# Mutating an antibody against a fungal TUDOR domain protein

The target is a hypervirulence associated protein TUDOR domain-containing protein from the fungal group leotiomyceta. The sequence used here may be a single domain of it.

Target sequence: MPLVVPGLQSNDGGKTSEWMNKLVGKKIGNTSDETTFAKTDLPEQHRVVKPGDMTTMDHNPNRLNVHTSEDGTVEKVTHG

The binder is an antibody Fv, which starts as: VH: QVQLVQSGAEVKKPGASVKVSCKASGYSVTDYAMHWVRQAPGQGLEYMGWINPEDGKPNYAQKFQGRVTMTRDTSISTVYMEVRRLRSDDTAVYYCATQAALFDVWGQGTLVTVSS VL: DIVMTQSPSSLSASVGDRVTITCRASQNIDFYLHWYQHEPGKAPKLLIYAADNLAGGVTSRFSGSGSGTDFTLTISTLQPEDFATYYCLQRFRSPQTFGGGTKVDIK

Computed backbone of the complex, before any changes:
């Protein structure tokens, strides 16, 4: 059930947009449902980033960065 | 369809306590954090705190630490926010909200009036 | 606490005008900035999440931009139903904090 989020921008052929549609508003957990997305269904190259987390300075265009709020809700995704 | 329905307006005297309920339907209160926000007359929005959906532990903004208690009853999908030792400047409309991009849903607001 | 400073605190504009509201954070908040519309007697309504993403069901007349400390909400063509107070909210660090609000009066 893809949702098109107005104003979403991506330079990666739509890959970020596809993941944004799947993840925004959900939590990362053990199973997938209307409110949770299973961690095992994320790409092999990913990281879950909370506000203020230190991240590496390397750029990895295949790595999905899953940015969450303090309560764990996915706010935005990026690649890098 | 997600809805948050709050308890009705309250009139209280200084020193009393008030407990506002927020009943969720269309999802479980164990799925998303519930946040509380208030607005005093003529003032802006003021964040109060949230209750963690996983363990039910509250997190309070420092201004409210010690006077506010946030709890939940998962069996009836309801969260509660209690303010003790009420003062006249606690007069406000109190809102519960989910604050998720797909589920940014707010209750209708509960007016609490504190007057002598 | 992170202080969110909104400008202006109020403005008057005509239907059809382009309106710009700014919000400055006292420290870096990355993109954890959200914009709300609040009409008297109603609950606040999310307009923009994570700096520049339009919330579901929100007209594309609204847009957001910025990152770090400086953020902007733009209403491209002001309509009569846009009469409201607008708030920014940071969700970067606990406790969340709102800006002081910008009241938009339509004249």
């Amino acid at each position: 059930m893809p949702l098109v989020v107005p104003g979403l921008q991506s330079n990666d052929g739509g890959k970020t947009s596809e993941w944004m549609n799947k993840l925004v508003g959900k939590k990362i957990g053990n199973t997938s449902d209307e409110t949770t997305f299973a961690k095992t269904d994320l790409p092999e190259q990913h990281r879950v980033v909370k506000p203020g987390d230190m991240t590496t300075m390397d750029h990895n265009p295949n790595r999905l960065n899953v940015h969450t709020s303090e309560d764990g809700t996915v706010e935005k995704v990026t690649h890098g | 369809q997600v809805q948050l329905v709050q308890s009705g307006a309250e009139v209280k005297k200084p020193g009393a306590s008030v407990k506002v309920s927020c009943k969720a339907s269309g999802y479980s209160v164990t799925d998303y954090a519930m946040h509380w926000v208030r607005q005093a007359p003529g003032q802006g929005l003021e964040y109060m705190g949230w209750i963690n959906p996983e363990d039910g532990k509250p997190n309070y903004a420092q201004k409210f630490q010690g006077r506010v208690t946030m709890t939940r009853d998962t069996s009836i999908s309801t969260v509660y926010m209690e303010v003790r030792r009420l003062r006249s400047d606690d007069t406000a409309v109190y809102y519960c909200a989910t604050q998720a991009a797909l589920f940014d849903v707010w209750g209708q607001g509960t007016l609490v009036t504190v007057s002598s | 606490d992170i202080v969110m400073t909104q400008s202006p605190s109020s403005l008057s504009a005509s239907v059809g005008d382009r309106v710009t509201i700014t919000c400055r954070a006292s420290q870096n908040i990355d993109f954890y900035l959200h914009w709300y519309q609040h009409e008297p007697g109603k609950a606040p309504k999310l307009l923009i999440y994570a700096a520049d993403n339009l919330a579901g069901g929100v007209t594309s007349r609204f847009s957001g931009s910025g990152s770090g400390t400086d953020f902007t909400l733009t209403i491209s063509t002001l309509q009569p139903e846009d009469f409201a107070t607008y708030y920014c909210l940071q969700r970067f660090r606990s406790p969340q904090t709102f800006g002081g609000g910008t009241k938009v009066d339509i004249k």

The site spans strands, loops and a little helix. It mixes nonpolar target residues, such as Met20, Val24 and Pro51, with charged ones, including Lys27, Asp71, Glu75 and Lys76.

All structures and outcomes here are computed, not measured. Each step mutates the best design so far, called the reference. Binder residues are labelled heavy or light, and unlabelled ones belong to the target. Numbering runs sequentially along each chain, without an antibody scheme.

## Step 1: light R91S

Predicted binding is impaired in the light R91S variant. Light Arg91, in CDR-L3, forms a salt bridge with the target's Glu75. With short, neutral serine there, no reliable complex emerges, which suggests the charge pair matters.

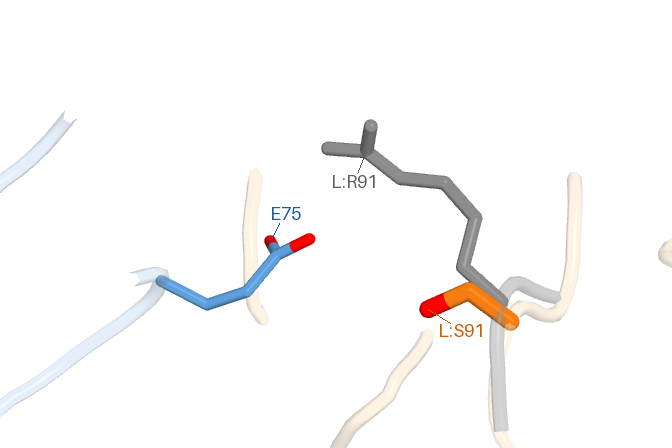
Light R91S near target Glu75, overlaid on the earlier pose, with the old side chain gray, the new one orange and the target blue. In every panel, a dashed line is a polar contact in that particular model; some don't hold up in repeat predictions, and the text doesn't count them.

## Step 2: light Y32F

With light Y32F, the antibody should bind less avidly than the reference. Light Tyr32, in CDR-L1, rests against Pro51, Thr68 and Glu75 and hydrogen-bonds to the Thr68 backbone. Phenylalanine lacks the hydroxyl for that bond, which may be why the binder's placement becomes uncertain.

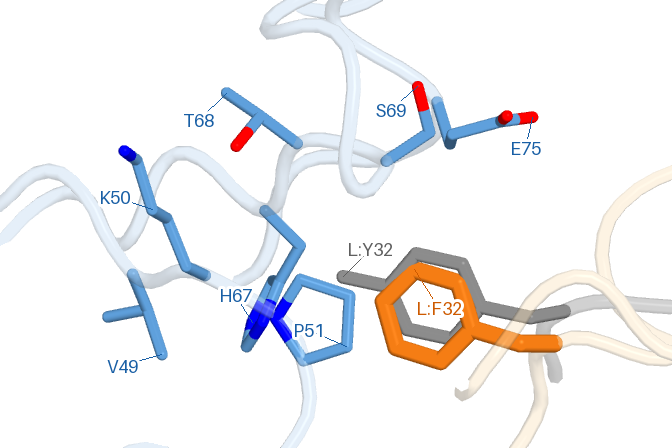
Light Y32F among target Pro51, Thr68 and Glu75.

## Step 3: heavy L102Y

The mutation is heavy L102Y, and the predicted hold on the target is tighter. Both side chains at this CDR-H3 position contact Val24. Elsewhere, heavy Ala101 now meets Glu75 and light Tyr49 meets Met20, so the benefit may be indirect. This variant becomes the reference.

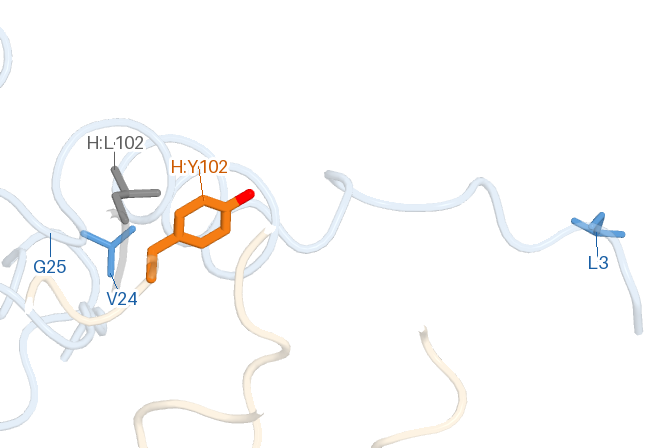
Heavy L102Y beside target Val24 and Gly25.

## Step 4: light H34R

Light H34R greatly improves predicted binding. In CDR-L1, histidine's hydrogen bond to Glu75 becomes an arginine salt bridge. A dependable positive charge beside that carboxylate probably explains the gain. Heavy Ala100 also picks up Gly25, while heavy Ala101 leaves Glu75. The mutation is kept.

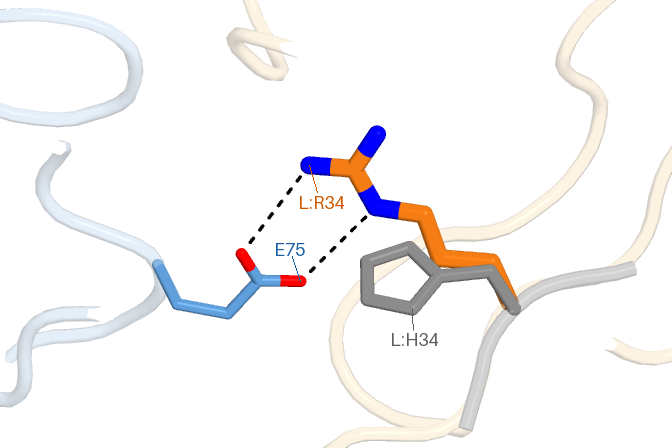
Light H34R with target Glu75.

## Step 5: heavy A101S

The heavy A101S binder is expected to bind less avidly than the reference. Alanine in this CDR-H3 position only grazes Val24 and Gly25, whereas serine hydrogen-bonds to Glu75 and the Val74 backbone. However, heavy Ala100 loses Gly25 and light Ala50 loses Lys76. The new bonds may not repay the lost packing.

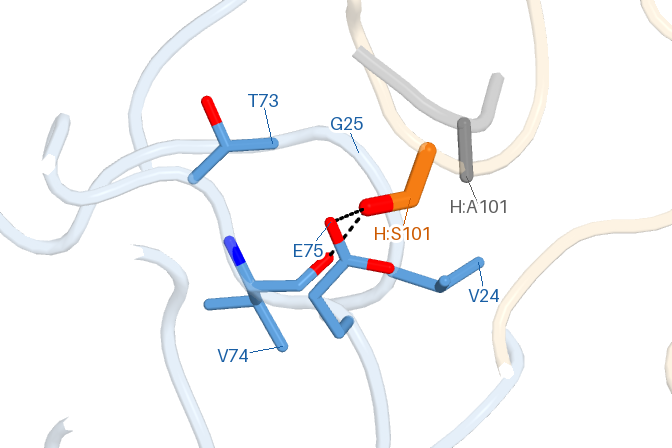
Heavy A101S near target Val24, Val74 and Glu75.

## Step 6: heavy A100G, light F92Y

Pairing heavy A100G with light F92Y loosens the modelled hold. Glycine gives up most of alanine's contact with Gly25 and may make CDR-H3 floppier. In CDR-L3, phenylalanine lies against Pro51 and Gly52; tyrosine keeps Pro51 and hydrogen-bonds to the Gly52 backbone. Neither mutation is tested alone.

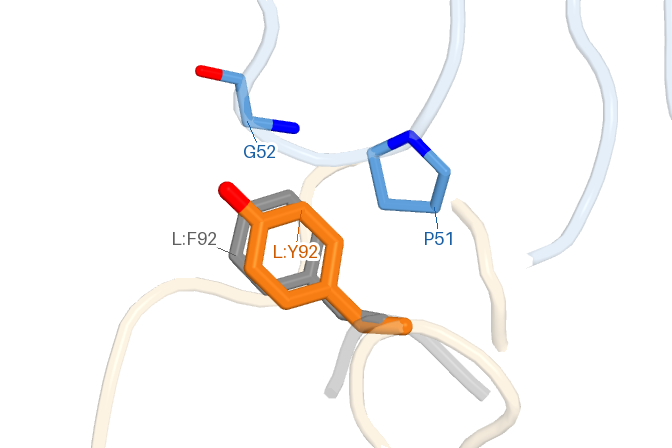
Light F92Y beside target Pro51 and Gly52.

## Step 7: light Y49W, F92S

Computed binding is severely impaired with light Y49W and F92S. The framework tryptophan keeps tyrosine's Val24 contact and adds Met20, but serine scarcely reaches Pro51. The light Ser94 backbone also loses a hydrogen bond to Glu70. Removing the ring over Pro51 is one plausible cost.

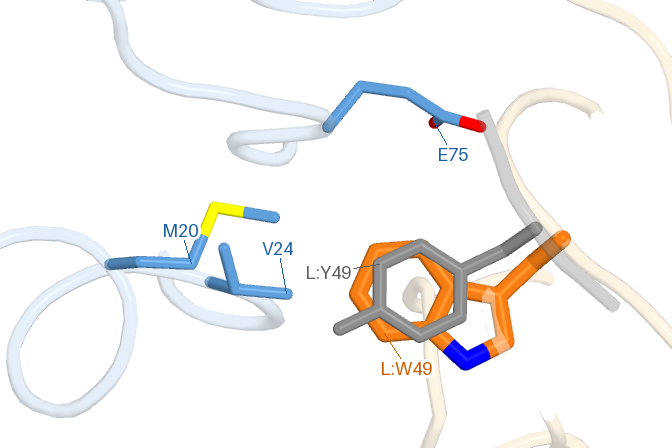
Light Y49W near target Met20, Val24 and Glu75.

## Step 8: heavy Y102I, F103S; light Y32W, A50K

With heavy Y102I and F103S plus light Y32W and A50K, binding should be far less avid. The variant cannot be placed reliably. Possible causes include losing the light Tyr32 hydrogen bond and putting a lysine beside the target's Lys76.

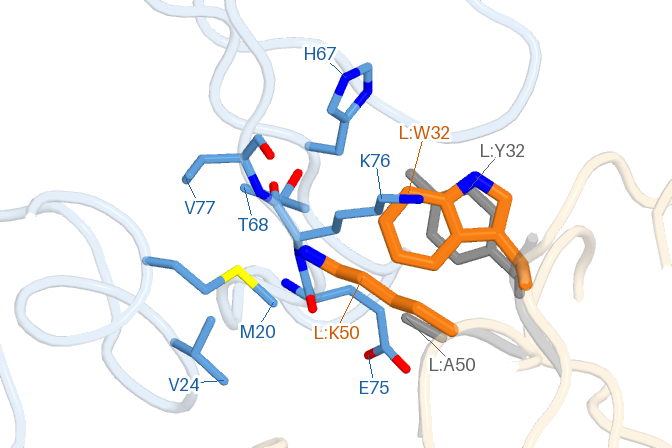
Light Y32W and A50K overlaid on the earlier pose, near target Thr68, Glu75 and Lys76.

## Step 9: heavy A101W

Heavy A101W gives a looser predicted hold. Tryptophan turns alanine's glancing touch on Val24 into full contact, with a hydrogen bond to its backbone. The contacts do not explain the decline.

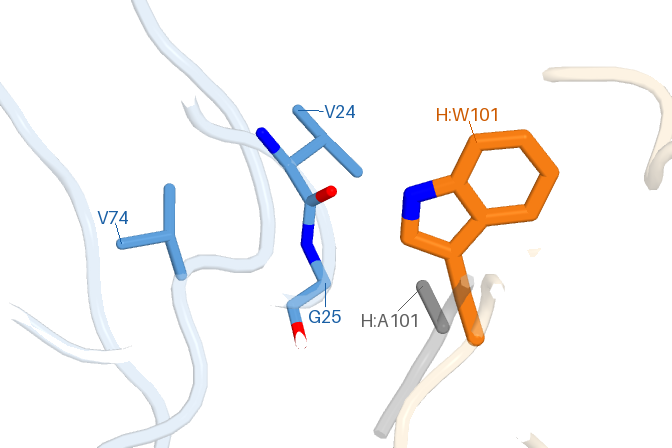
Heavy A101W with target Val24, Gly25 and Val74.

## Step 10: light R93Y

Predicted binding is essentially unchanged by light R93Y. The CDR-L3 arginine only brushes Glu70, and tyrosine finds no lasting partner, as suits a peripheral position. The light Ser94 backbone bond to Glu70 disappears without evident cost. The reference stays.

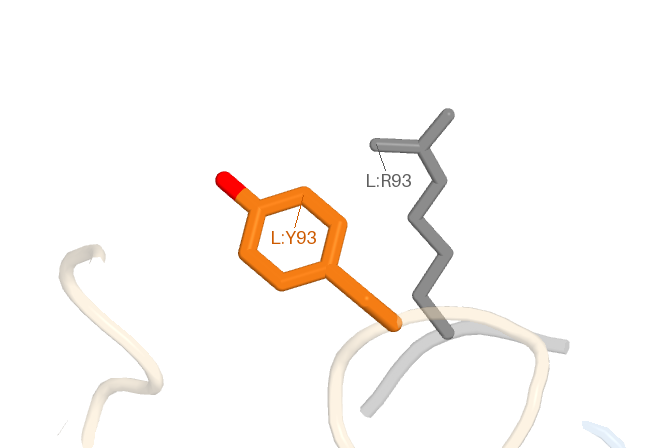
Light R93Y, with no target residue close enough to draw.

## Step 11: heavy E54D, A100G, Y102L; light F92M

Carrying heavy E54D, A100G and Y102L with light F92M, the antibody should bind less avidly. Aspartate preserves a salt bridge to Lys27, and leucine contacts Val24. Glycine again slackens contact with Gly25, and methionine only skims Pro51 and Gly52. Thinner packing may be responsible.

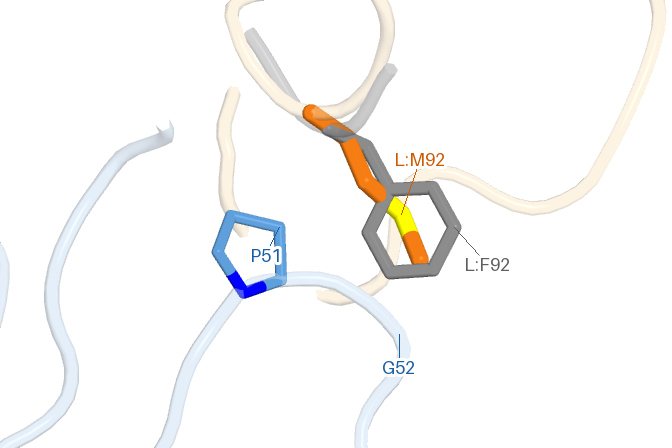
Light F92M beside target Pro51 and Gly52.

## Step 12: heavy P53D, A101P

Together, heavy P53D and A101P tighten the predicted hold. Both positions previously made only marginal contact. Now the CDR-H2 aspartate forms a salt bridge with Lys27, while proline sits against Val24 and may stiffen CDR-H3. Either could be responsible, and both are carried forward.

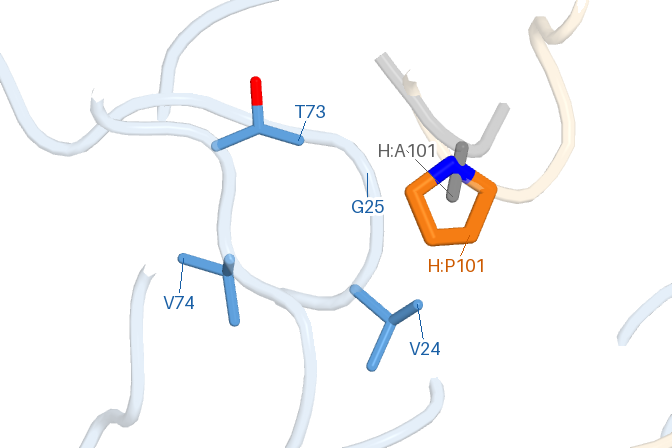
Heavy A101P near target Val24 and Gly25.

## Step 13: heavy D31N

Modelled binding is about the same with heavy D31N. Aspartate and asparagine both lean on Thr35 from CDR-H1, so charge seems unimportant here. The mutation is not kept.

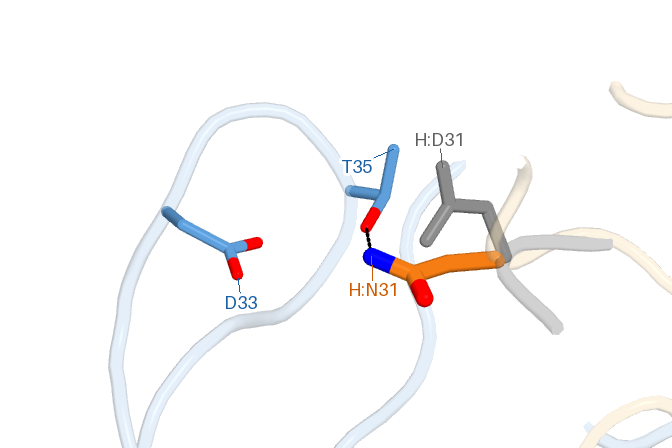
Heavy D31N with target Asp33 and Thr35.

## Step 14: heavy A33S, N52R; light N53Y, F92Y

With heavy A33S and N52R plus light N53Y and F92Y, the antibody should bind more avidly than the reference. Heavy Ser33 turns a packing contact with Asp71 into a hydrogen bond. In CDR-L2, light Tyr53 spreads across Leu8, Met20 and Lys76, where asparagine hardly reached Met20. Heavy Arg52 has no stable partner, and light Tyr92 keeps Pro51 and Gly52.

Elsewhere, heavy Glu54 gains a salt bridge to Lys27, light Arg91 loses one to Asp71, and heavy Asp53 comes near Asp71's like charge. The new contacts probably outweigh these costs, though no single mutation can be credited. All four join the reference.

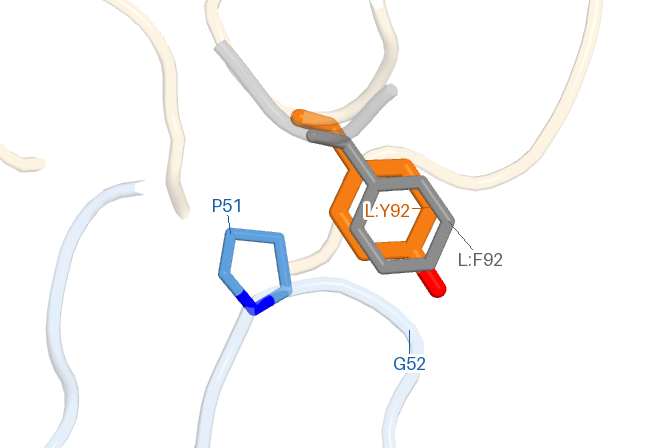
Light F92Y with target Pro51 and Gly52.

## Step 15: heavy P101L; light Y32T, Y92K, S94T

Heavy P101L with light Y32T, Y92K and S94T leaves the computed hold far looser. No dependable complex emerges. The set removes both rings that meet Pro51, a likely cost, and also alters the residues facing Val24 and Glu70.

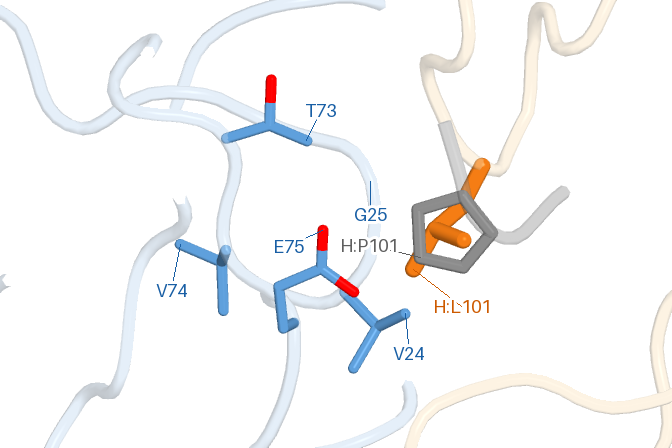
Heavy P101L near target Val24, Gly25 and Glu75.

## Step 16: heavy Y32T; light Y49R, R91M, Y92G

Predicted binding is greatly impaired by heavy Y32T with light Y49R, R91M and Y92G. Replacing the tyrosines erases or reduces their contacts with Thr35, Val24 and Pro51. Methionine cannot keep the Glu75 salt bridge, and light Arg49 supplies no substitute. These losses probably add up.

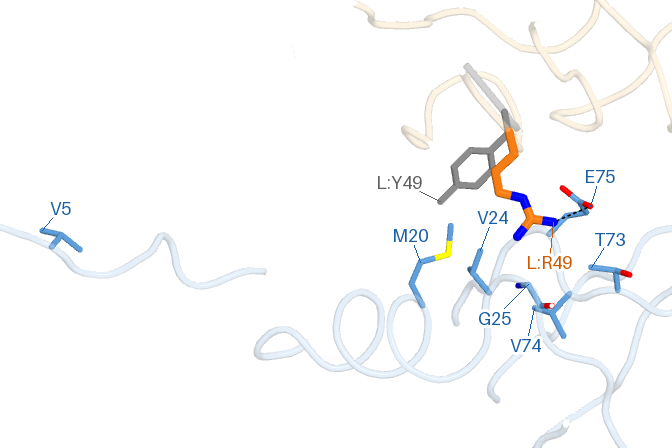
Light Y49R among target Met20, Val24 and Glu75.

## Step 17: heavy P101W; light Y32E, Y49W, Y92G

The binder with heavy P101W and light Y32E, Y49W and Y92G should bind far less avidly. Its position on the target is unresolved. The rings at Pro51 are gone again, and the new glutamate may repel Glu75.

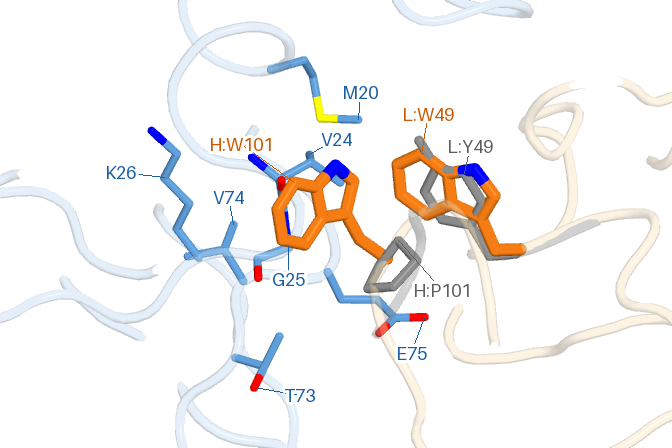
Heavy P101W and light Y49W overlaid on the earlier pose, near target Met20, Val24 and Gly25.

## Step 18: heavy S33G, Y102Q; light Y32R, L54Y

The mutations are heavy S33G and Y102Q with light Y32R and L54Y, and the predicted hold is much looser. Light Arg32 retains Pro51 and the Thr68 hydrogen bond, adding a Val49 backbone bond and a Glu75 salt bridge. But heavy Gly33 loses Asp71, heavy Gln102 loses Val5, and light Tyr54 loses Pro6. One well-connected residue apparently cannot rescue the set.

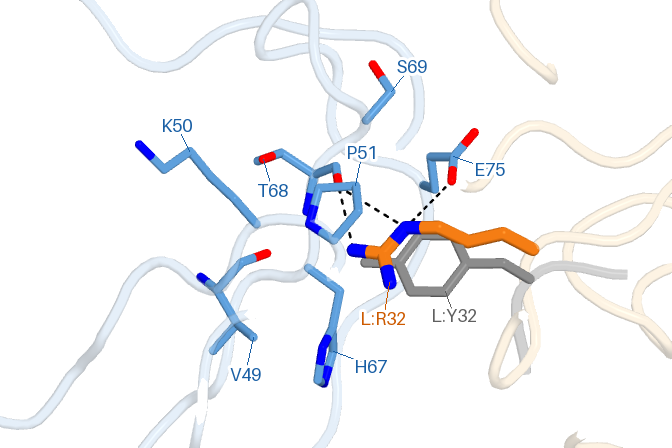
Light Y32R among target Val49, Pro51, Thr68 and Glu75.

## The resulting design

The best design comes from step 14 and is predicted to bind far better than the start. It carries heavy A33S, N52R, P53D, A101P and L102Y, with light H34R, N53Y and F92Y.

Final sequence: VH: QVQLVQSGAEVKKPGASVKVSCKASGYSVTDYSMHWVRQAPGQGLEYMGWIRDEDGKPNYAQKFQGRVTMTRDTSISTVYMEVRRLRSDDTAVYYCATQAPYFDVWGQGTLVTVSS VL: DIVMTQSPSSLSASVGDRVTITCRASQNIDFYLRWYQHEPGKAPKLLIYAADYLAGGVTSRFSGSGSGTDFTLTISTLQPEDFATYYCLQRYRSPQTFGGGTKVDIK

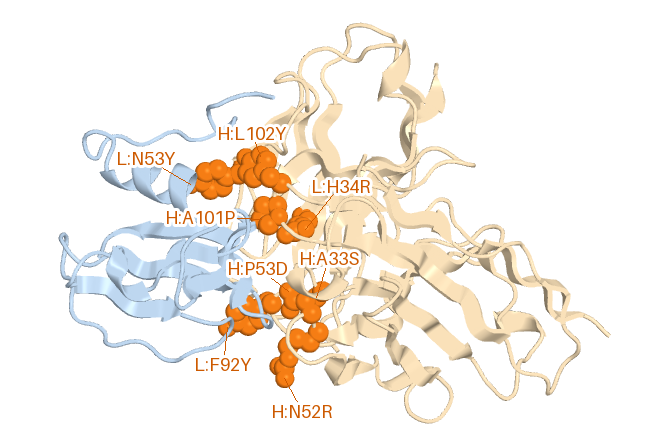
The final complex, with the target pale blue, the binder pale orange and mutated side chains as orange spheres.

## What this target wants

The predictions favor arginines at light 34 and 91, facing Glu75, and tyrosine at light 32, bonded to the Thr68 backbone. Single mutations support each, as they do tyrosine over leucine at heavy 102, beside Val24.

Evidence from combined mutations is less direct. It favors an aromatic ring at light 92 over Pro51, tyrosine at light 53 near Met20, proline at heavy 101 against Val24, acidic residues at heavy 53 and 54 for Lys27, and serine at heavy 33 for Asp71.

The predictions discourage removing Glu75's positive partners, stripping the rings from Pro51, or placing serine or tryptophan at heavy 101. Glycine at heavy 100 is also suspect. An added hydrogen bond alone does not guarantee a better design.